Q: The target is ribosomal protein S18-alanine N-acetyltransferase from a Nitrospirota bacterium: MEFYSFKIEYMKEGDIKDALRIEQASFSMPWSREMFLCELTDHPFSYLYVAKDRNNKILGYICYWLVFDEMNILNLAVDEGHRKKGIGSDLIKFALMDGVNRGAGTVILEVRSSNKAAIRLYEKFGFKEVAVRKGYYDNPREDALLMALDDISAYRQDER

The starting design is a 63-residue minibinder: LLEQLKVLFKEYNPIMDRANAARAAGDYDRFDRLYAEAQVVRAKIMPIFPVYREQFVREHGNA

Structure prediction before any mutation:
């Protein structure tokens, strides 16, 4: 039985082309190249990381904001051919560990109410529904579930 | 809104970097002073950032 291995690193501008293919396959309202570039260059509170295999193939990515003690997950996608291999879970775990090391105490996110797989994944990490925003999304029109994780201290690395 | 936020974070982030370095060195008095200084800048960010976030997340969130 082979273990699937990958590394998580900060996204580079050269990664955006491959990220766009995953984004366009994952969402009905995908980010543009310009939006990925904005997170890399214009948002001083943004963190955008990619998962890559041994051949530098992009397997997925996560974008989150960190302002003061609050994180906001804005985007999470995994390549369709690589789902159910723990990549999404590892991306979330990485973000939570990075966030707590940078002083975050809480995390929030919005997710399409129909996206049951993502909701189950967030619930596994302890996220809880805190609100529903009716008709929040378009294409298709859909409610958003606002989810929060109120205490991420469990992800803190050992510090003296 | 974004341009104001960029200026304010350019001020805020170095103060917090120095505060965190002081805490890591065990210099808690220096940490407290720097943290208080950073909170002044934070107070200028707080009225702006939630407005910007709401606009951005409504249009672009894909969590």
């Amino acid at each position: 039985m082979e273990f699937y291995s990958f590394k998580i690193e900060y996204m580079k501008e050269g990664d955006i082309k491959d990220a766009l293919r995953i984004e366009q396959a994952s969402f009905s309202m995908p980010w543009s190249r310009e939006m990925f570039l904005c997170e890399l260059t214009d948002h001083p509170f943004s963190y955008l990381y990619v998962a890559k295999d041994r051949n530098n193939k992009i397997l997925g990515y996560i974008c989150y904001w960190l302002v003061f003690d609050e994180m906001n997950i804005l985007n999470l996608a995994v390549d369709e051919g690589h789902r159910k291999k723990g990549i999404g879970s590892d991306l979330i775990k990485f973000a939570l560990m990075d966030g707590v090391n940078r002083g975050a105490g809480t995390v929030i996110l919005e997710v399409r109410s129909s996206n049951k797989a993502a909701i189950r994944l967030y619930e596994k990490f302890g996220f809880k529904e805190v609100a529903v925003r009716k008709g929040y999304y378009d294409n298709p029109r859909e409610d958003a579930l606002l989810m929060a994780l109120d205490d991420i201290s469990a992800y803190r690395q050992d510090e003296r | 809104l974004l341009e104001q936020l960029k200026v304010l974070f350019k001020e805020y982030n170095p103060i917090m970097d120095r505060a965190n370095a002081a805490r890591a060195a065990g210099d808690y008095d220096r940490f407290d002073r720097l943290y208080a200084e950073a909170q002044v800048v934070r107070a200028k960010i707080m009225p702006i950032f939630p407005v910007y976030r709401e606009q951005f997340v409504r249009e672009h969130g894909n969590a």

How does it sit?

A: All structures and binding effects here are computed, not measured. The binder has two helices and a short tail. Its Phe9, Phe49 and Phe56 cover a hydrophobic stretch including target Phe45, Trp65, Val67 and Leu74. Its Arg53 and Glu54 form salt bridges, and its tail pairs with the backbone of target Leu74 and Leu76. Each variant is compared with the parent sequence, the best design so far.

Q: Does L2F weaken or strengthen binding?

A: Neither; predicted binding is steady. Early in the first helix, leucine touches target His43. The larger ring also reaches target Asp42, without evident benefit, so the parent stays.

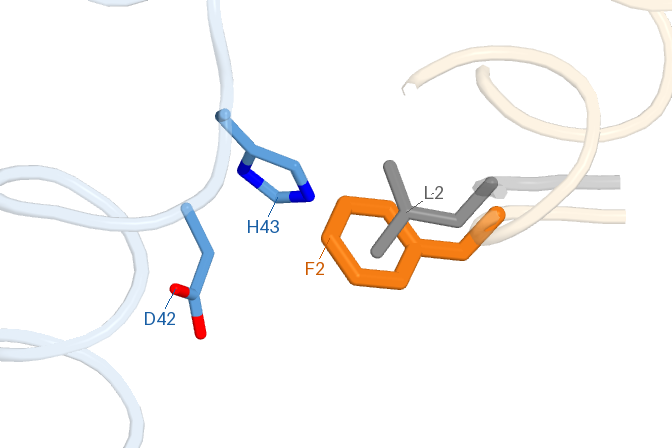
L2F beside target Asp42 and His43, with the old side chain gray, the new one orange and target residues blue. Throughout, dashed lines are the polar contacts of just the one model drawn; the description keeps to bonds found in a majority of the models.

Q: Is R42K better, worse or a tie?

A: A predicted tie, so it is dropped. In the second helix, both side chains lie against target Phe68, probably through their similar hydrocarbon stems.

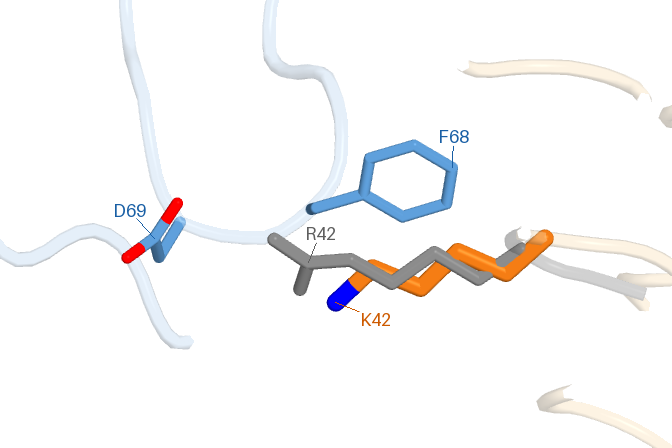
R42K with target Phe68 and Asp69.

Q: How does A63G affect recognition of the target?

A: Predicted recognition suffers. The terminal alanine rests on target Ile73 and hydrogen-bonds with the target's Leu74 backbone, whereas glycine only grazes its neighbours. Losing the methyl group may loosen the tail. Alanine stays.

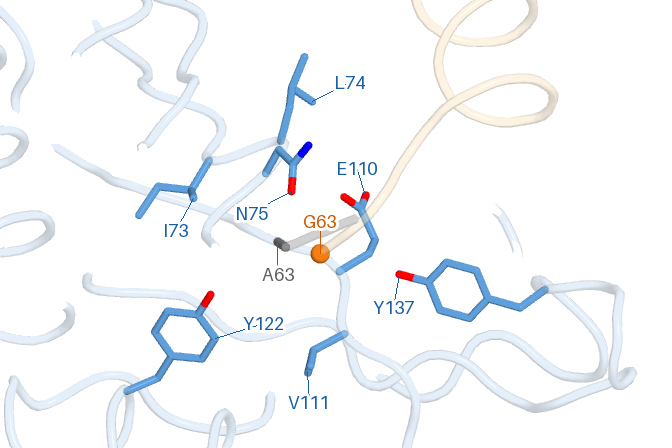
A63G near target Ile73, Leu74 and Tyr122.

Q: Do K6Q, F9Y, V57T and H60R together improve or spoil binding?

A: They are predicted to spoil it and are discarded. Gln6 gains a hydrogen bond to the target's Asp42 backbone, and Arg60 keeps histidine's contacts. However, Tyr9 loses target Val67, Thr57 shifts from target Glu110 to Trp65, and binder Glu54 loses its salt bridge. No single swap can be blamed.

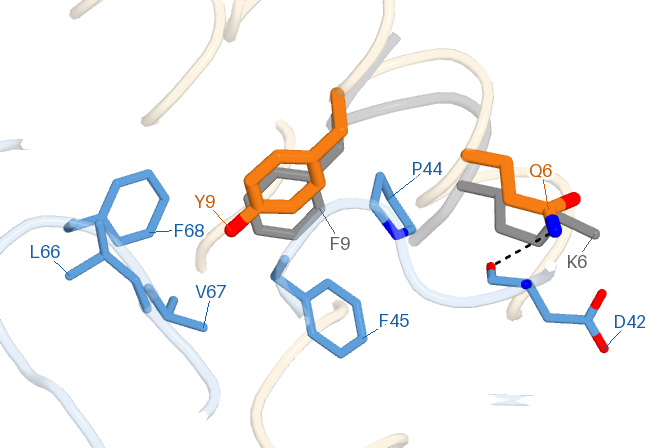
F9Y and K6Q near target Asp42, Pro44, Phe45 and Val67.

Q: Do F9Q, R42L, F49P and F56Y weaken or strengthen binding?

A: They weaken it greatly in the prediction, leaving no reliable pose, so the parent stands. Three central phenylalanines change at once, and proline may also disrupt the second helix.

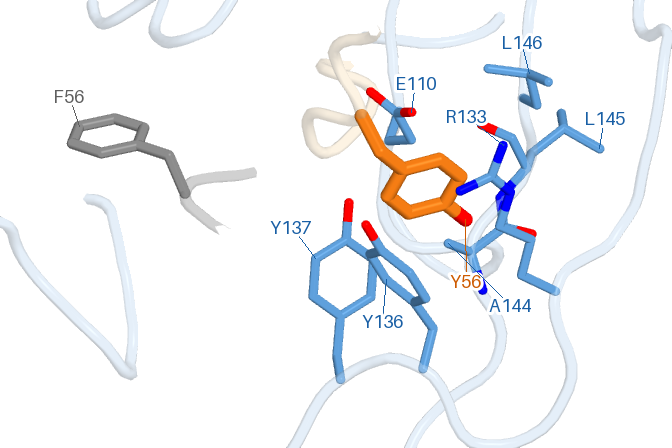
F56Y, overlaid on the parent's pose, with target Glu110, Arg133 and Tyr136.

Q: Better, worse or tie for I45V?

A: A computed tie. The shorter side chain still reaches target Phe68 from the second helix. Binder Arg42 gains a salt bridge to target Asp69, but the swap is not kept.

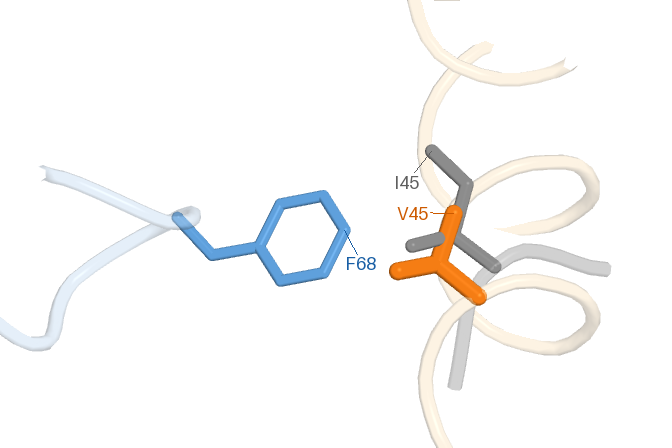
I45V against target Phe68.

Q: What do F9L and F56L do to recognition?

A: It suffers in the model, and both are dropped. Leu9 retains only target Phe45, losing Pro44 and Val67. Leu56 retains only target Trp65, losing His43 and Leu74. Leucine probably covers too little surface at one or both sites.

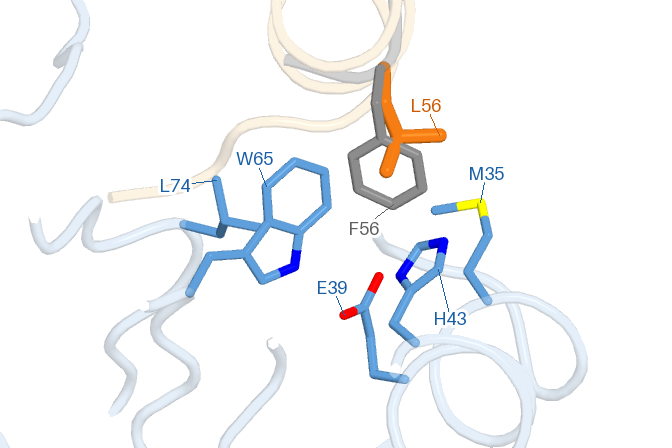
F56L near target His43, Trp65 and Leu74.

Q: Does pairing L2T with R42F help or hurt binding?

A: It is predicted to help, and this becomes the parent sequence. Phe42 covers target Val67 as well as Phe68, plausibly suiting that hydrophobic patch. Thr2 lets go of target His43, while binder Leu1 takes up target Asp42, His43 and Pro44. Either swap could be responsible.

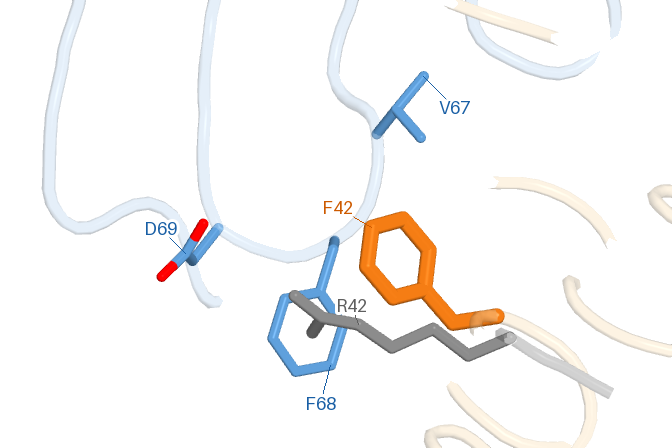
R42F with target Val67, Phe68 and Asp69.

Q: Is binding weaker or stronger with R23M, F31Y, F42Y and F56M?

A: Much weaker, by prediction, so none is kept. Met23 forfeits arginine's salt bridge to target Asp158, Tyr31 has no lasting contact, and Tyr42 loses target Val67. Met56 trades target His43 and Leu74 for Met35, and binder Leu1 detaches. The damage may be cumulative.

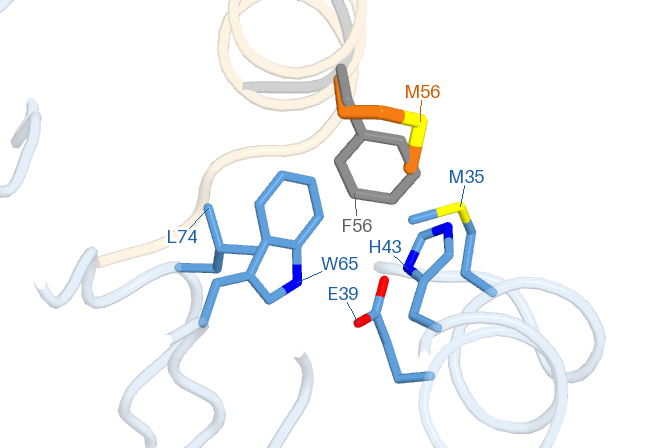
F56M near target Met35, Trp65 and Leu74.

Q: Which tag fits F9Y, Y28F, I45L and N62K: better, worse or tie?

A: Worse by far in the model, with no dependable pose, and the parent remains. Lysine cannot reproduce the amide through which binder Asn62 hydrogen-bonds to target Glu23 and Met29. That is one possible cause, but the well-packed Phe9 changes too.

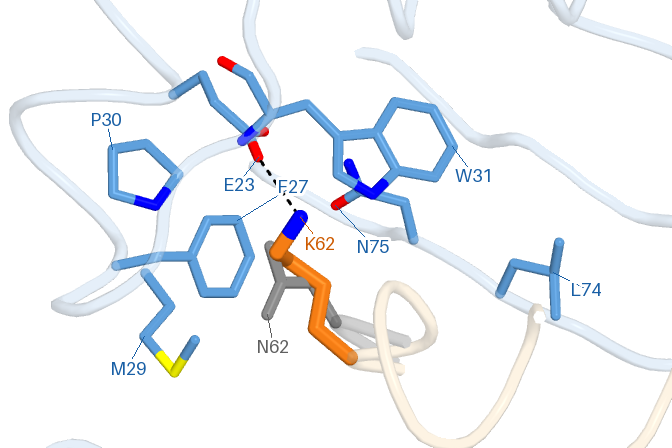
N62K near target Glu23, Phe27 and Met29.

Q: How does recognition respond to F31Y with R58K?

A: It looks essentially the same computationally, so neither is adopted. Either ring at position 31 only brushes target Arg160. Late in the second helix, Lys58 keeps arginine's contacts with target Tyr136 and adds a hydrogen bond to its backbone.

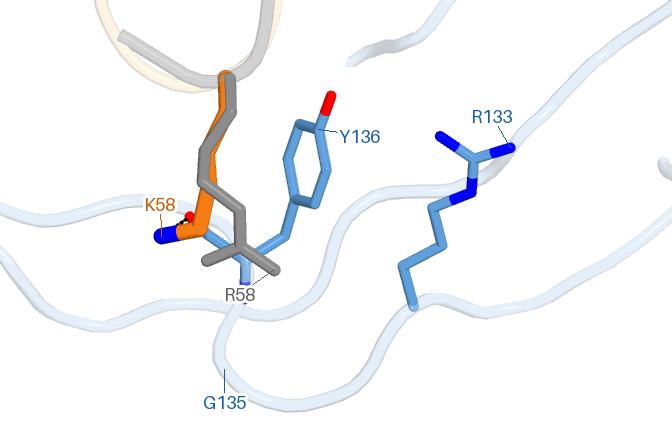
R58K with target Arg133, Gly135 and Tyr136.

Q: Does R58K alone improve or spoil binding?

A: It seems to do neither in the prediction, and arginine stays. Both residues lean on target Tyr136 and bond to it through their own backbone, which may explain the tolerance.

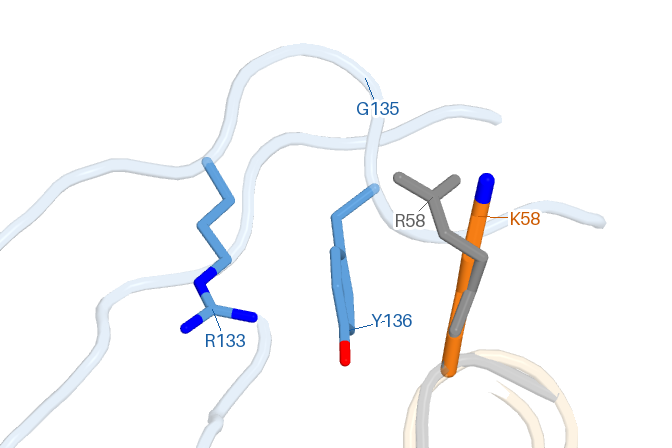
R58K alone beside target Tyr136.

Q: Do T2F, F42R, F49Y and V57T weaken or strengthen binding?

A: They strengthen predicted binding, giving a new parent sequence. Phe2 lies on target Cys38, His43 and Pro44 as binder Leu1 withdraws. Arg42 gives up target Val67, while Tyr49 preserves phenylalanine's contacts. Thr57 trades packing on target Leu74 and Glu110 for a hydrogen bond to Tyr136, something valine's side chain cannot form. Credit stays with the combination, since Phe2 alone tied earlier and Thr57 appeared in a poorer variant.

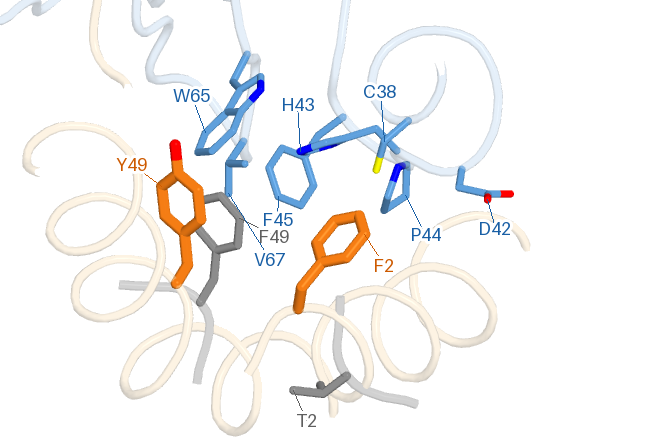
F49Y and T2F near target Cys38, His43, Phe45 and Trp65.

Q: Better, worse or tie for F2L, Q4E, E59K and N62R?

A: Far worse, as modelled, and all are dropped. Leu2 keeps only target His43, and Arg62 holds the backbone pairing but loses the hydrogen bond to target Glu23. Positions 4 and 59 hardly meet the target, making the other two swaps likelier causes.

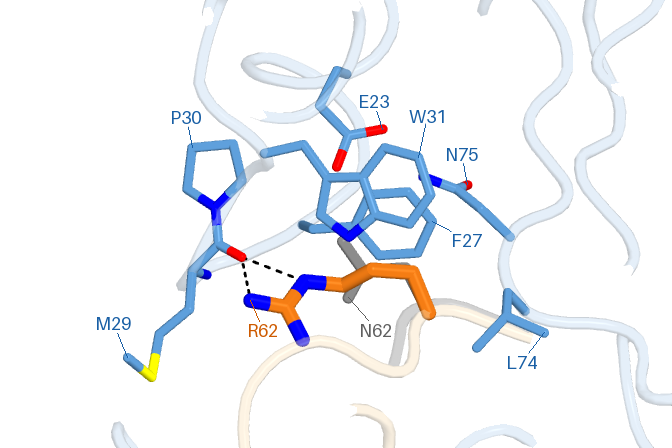
N62R near target Glu23, Met29 and Trp31.

Q: What is the effect of P50H on recognition?

A: Predicted recognition improves, and the swap joins the parent sequence. Proline makes no lasting contact, whereas histidine hydrogen-bonds to target Glu70. Removing proline may also steady the second helix, and binder Arg42 now pairs with target Asp69.

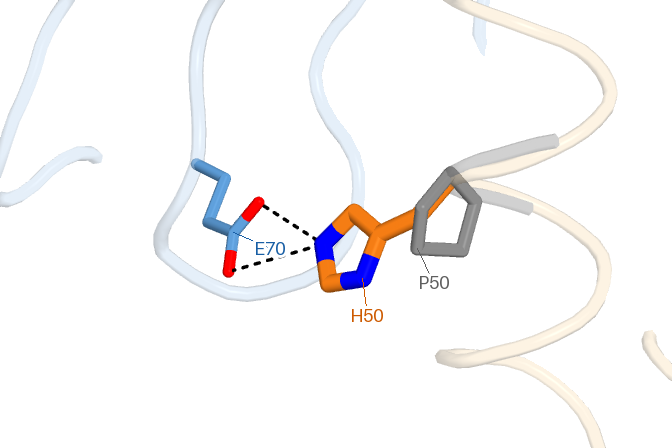
P50H beside target Glu70.

Q: Does M46L tend to improve or spoil binding?

A: Neither, by prediction, so methionine stays. In the second helix, leucine keeps target Phe68 but loses Val67, and binder Arg42 loses its salt bridge. These losses apparently cost little.

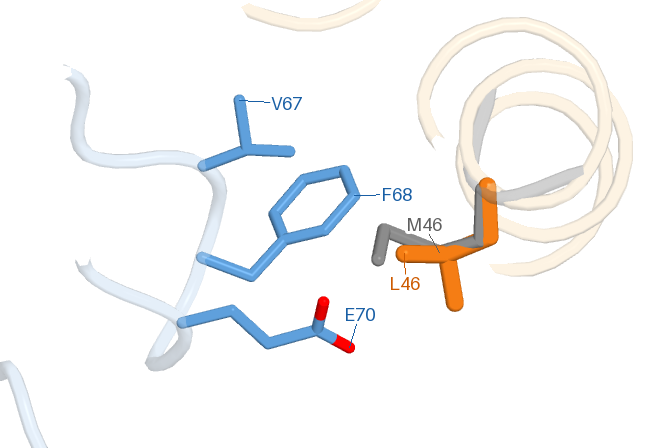
M46L with target Val67, Phe68 and Glu70.

Q: Do Y49W, E54D, F56Y and A63G weaken or strengthen binding?

A: They sharply weaken predicted binding and are discarded. Trp49 loses target Phe45 and Trp65, perhaps through excess bulk. Asp54 keeps its salt bridge but sits near the like-charged target Glu110. Tyr56 bonds to target Glu39 while losing Trp31 and Met35. Gly63, already unfavorable alone, again loses target Ile73.

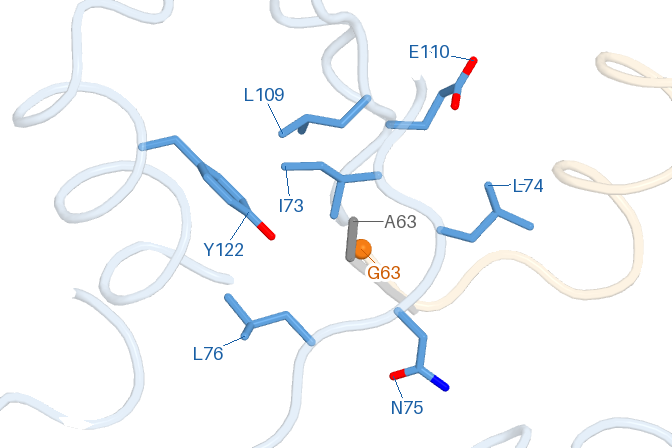
A63G near target Ile73, Leu74 and Tyr122.

Q: Better, worse or tie for F2N, H50Y, R58I and A63R?

A: Much worse in the prediction, so the parent holds. Asn2 exchanges broad ring packing for hydrogen bonds to target Asp42, and Ile58 loses target Tyr136. Tyr50 still bonds to target Glu70. Arg63 leaves target Ile73 for a salt bridge with Glu23, a partner of binder Asn62, suggesting a displaced tail. The new polar contacts apparently fail to compensate.

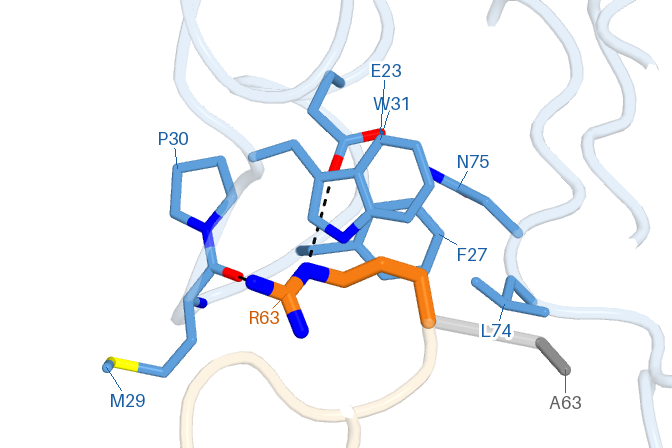
A63R near target Glu23, Phe27 and Trp31.

Q: Which design comes out best?

A: The one carrying L2F, F49Y, P50H and V57T relative to the start, with far better predicted binding and a confidently modelled interface: LFEQLKVLFKEYNPIMDRANAARAAGDYDRFDRLYAEAQVVRAKIMPIYHVYREQFTREHGNA

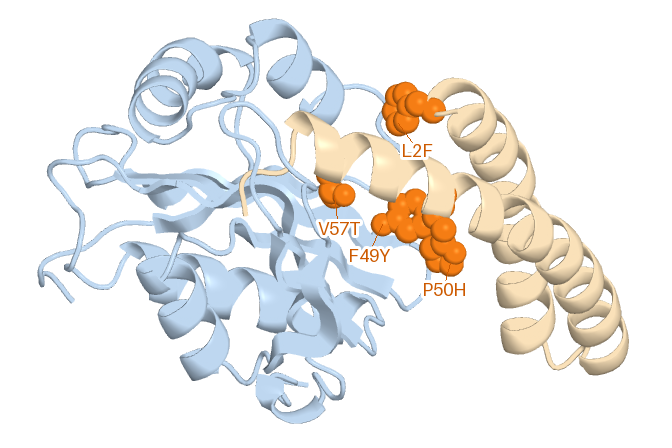
The final complex, with the target pale blue, the binder pale orange and side chains differing from the start as orange spheres.

Q: What does this target want from a binder?

A: The predictions favor aromatic coverage of its hydrophobic surface: binder Phe9 over target Pro44, Phe45 and Val67, Tyr49 or Phe49 over target Phe45 and Trp65, and Phe56 over target Trp65 and Leu74. Binder Phe2 extends that coverage in the best combination.

Around this core, they favor polar partners: binder His50 for target Glu70, Arg53 for target Glu110, Glu54 for target Arg133, and Thr57 for target Tyr136. Of these, only His50 is supported by a single swap. The tail fares best with Asn62 and a small Ala63, paired along the target's backbone. Binder positions 42, 45, 46 and 58 tolerate conservative swaps.

The predictions argue against glycine at 63 and proline at 50. With less certainty, because the swaps come in groups, they also disfavor replacing Phe9 or Phe56, putting proline or tryptophan at 49, and placing long, positively charged side chains at 62 or 63.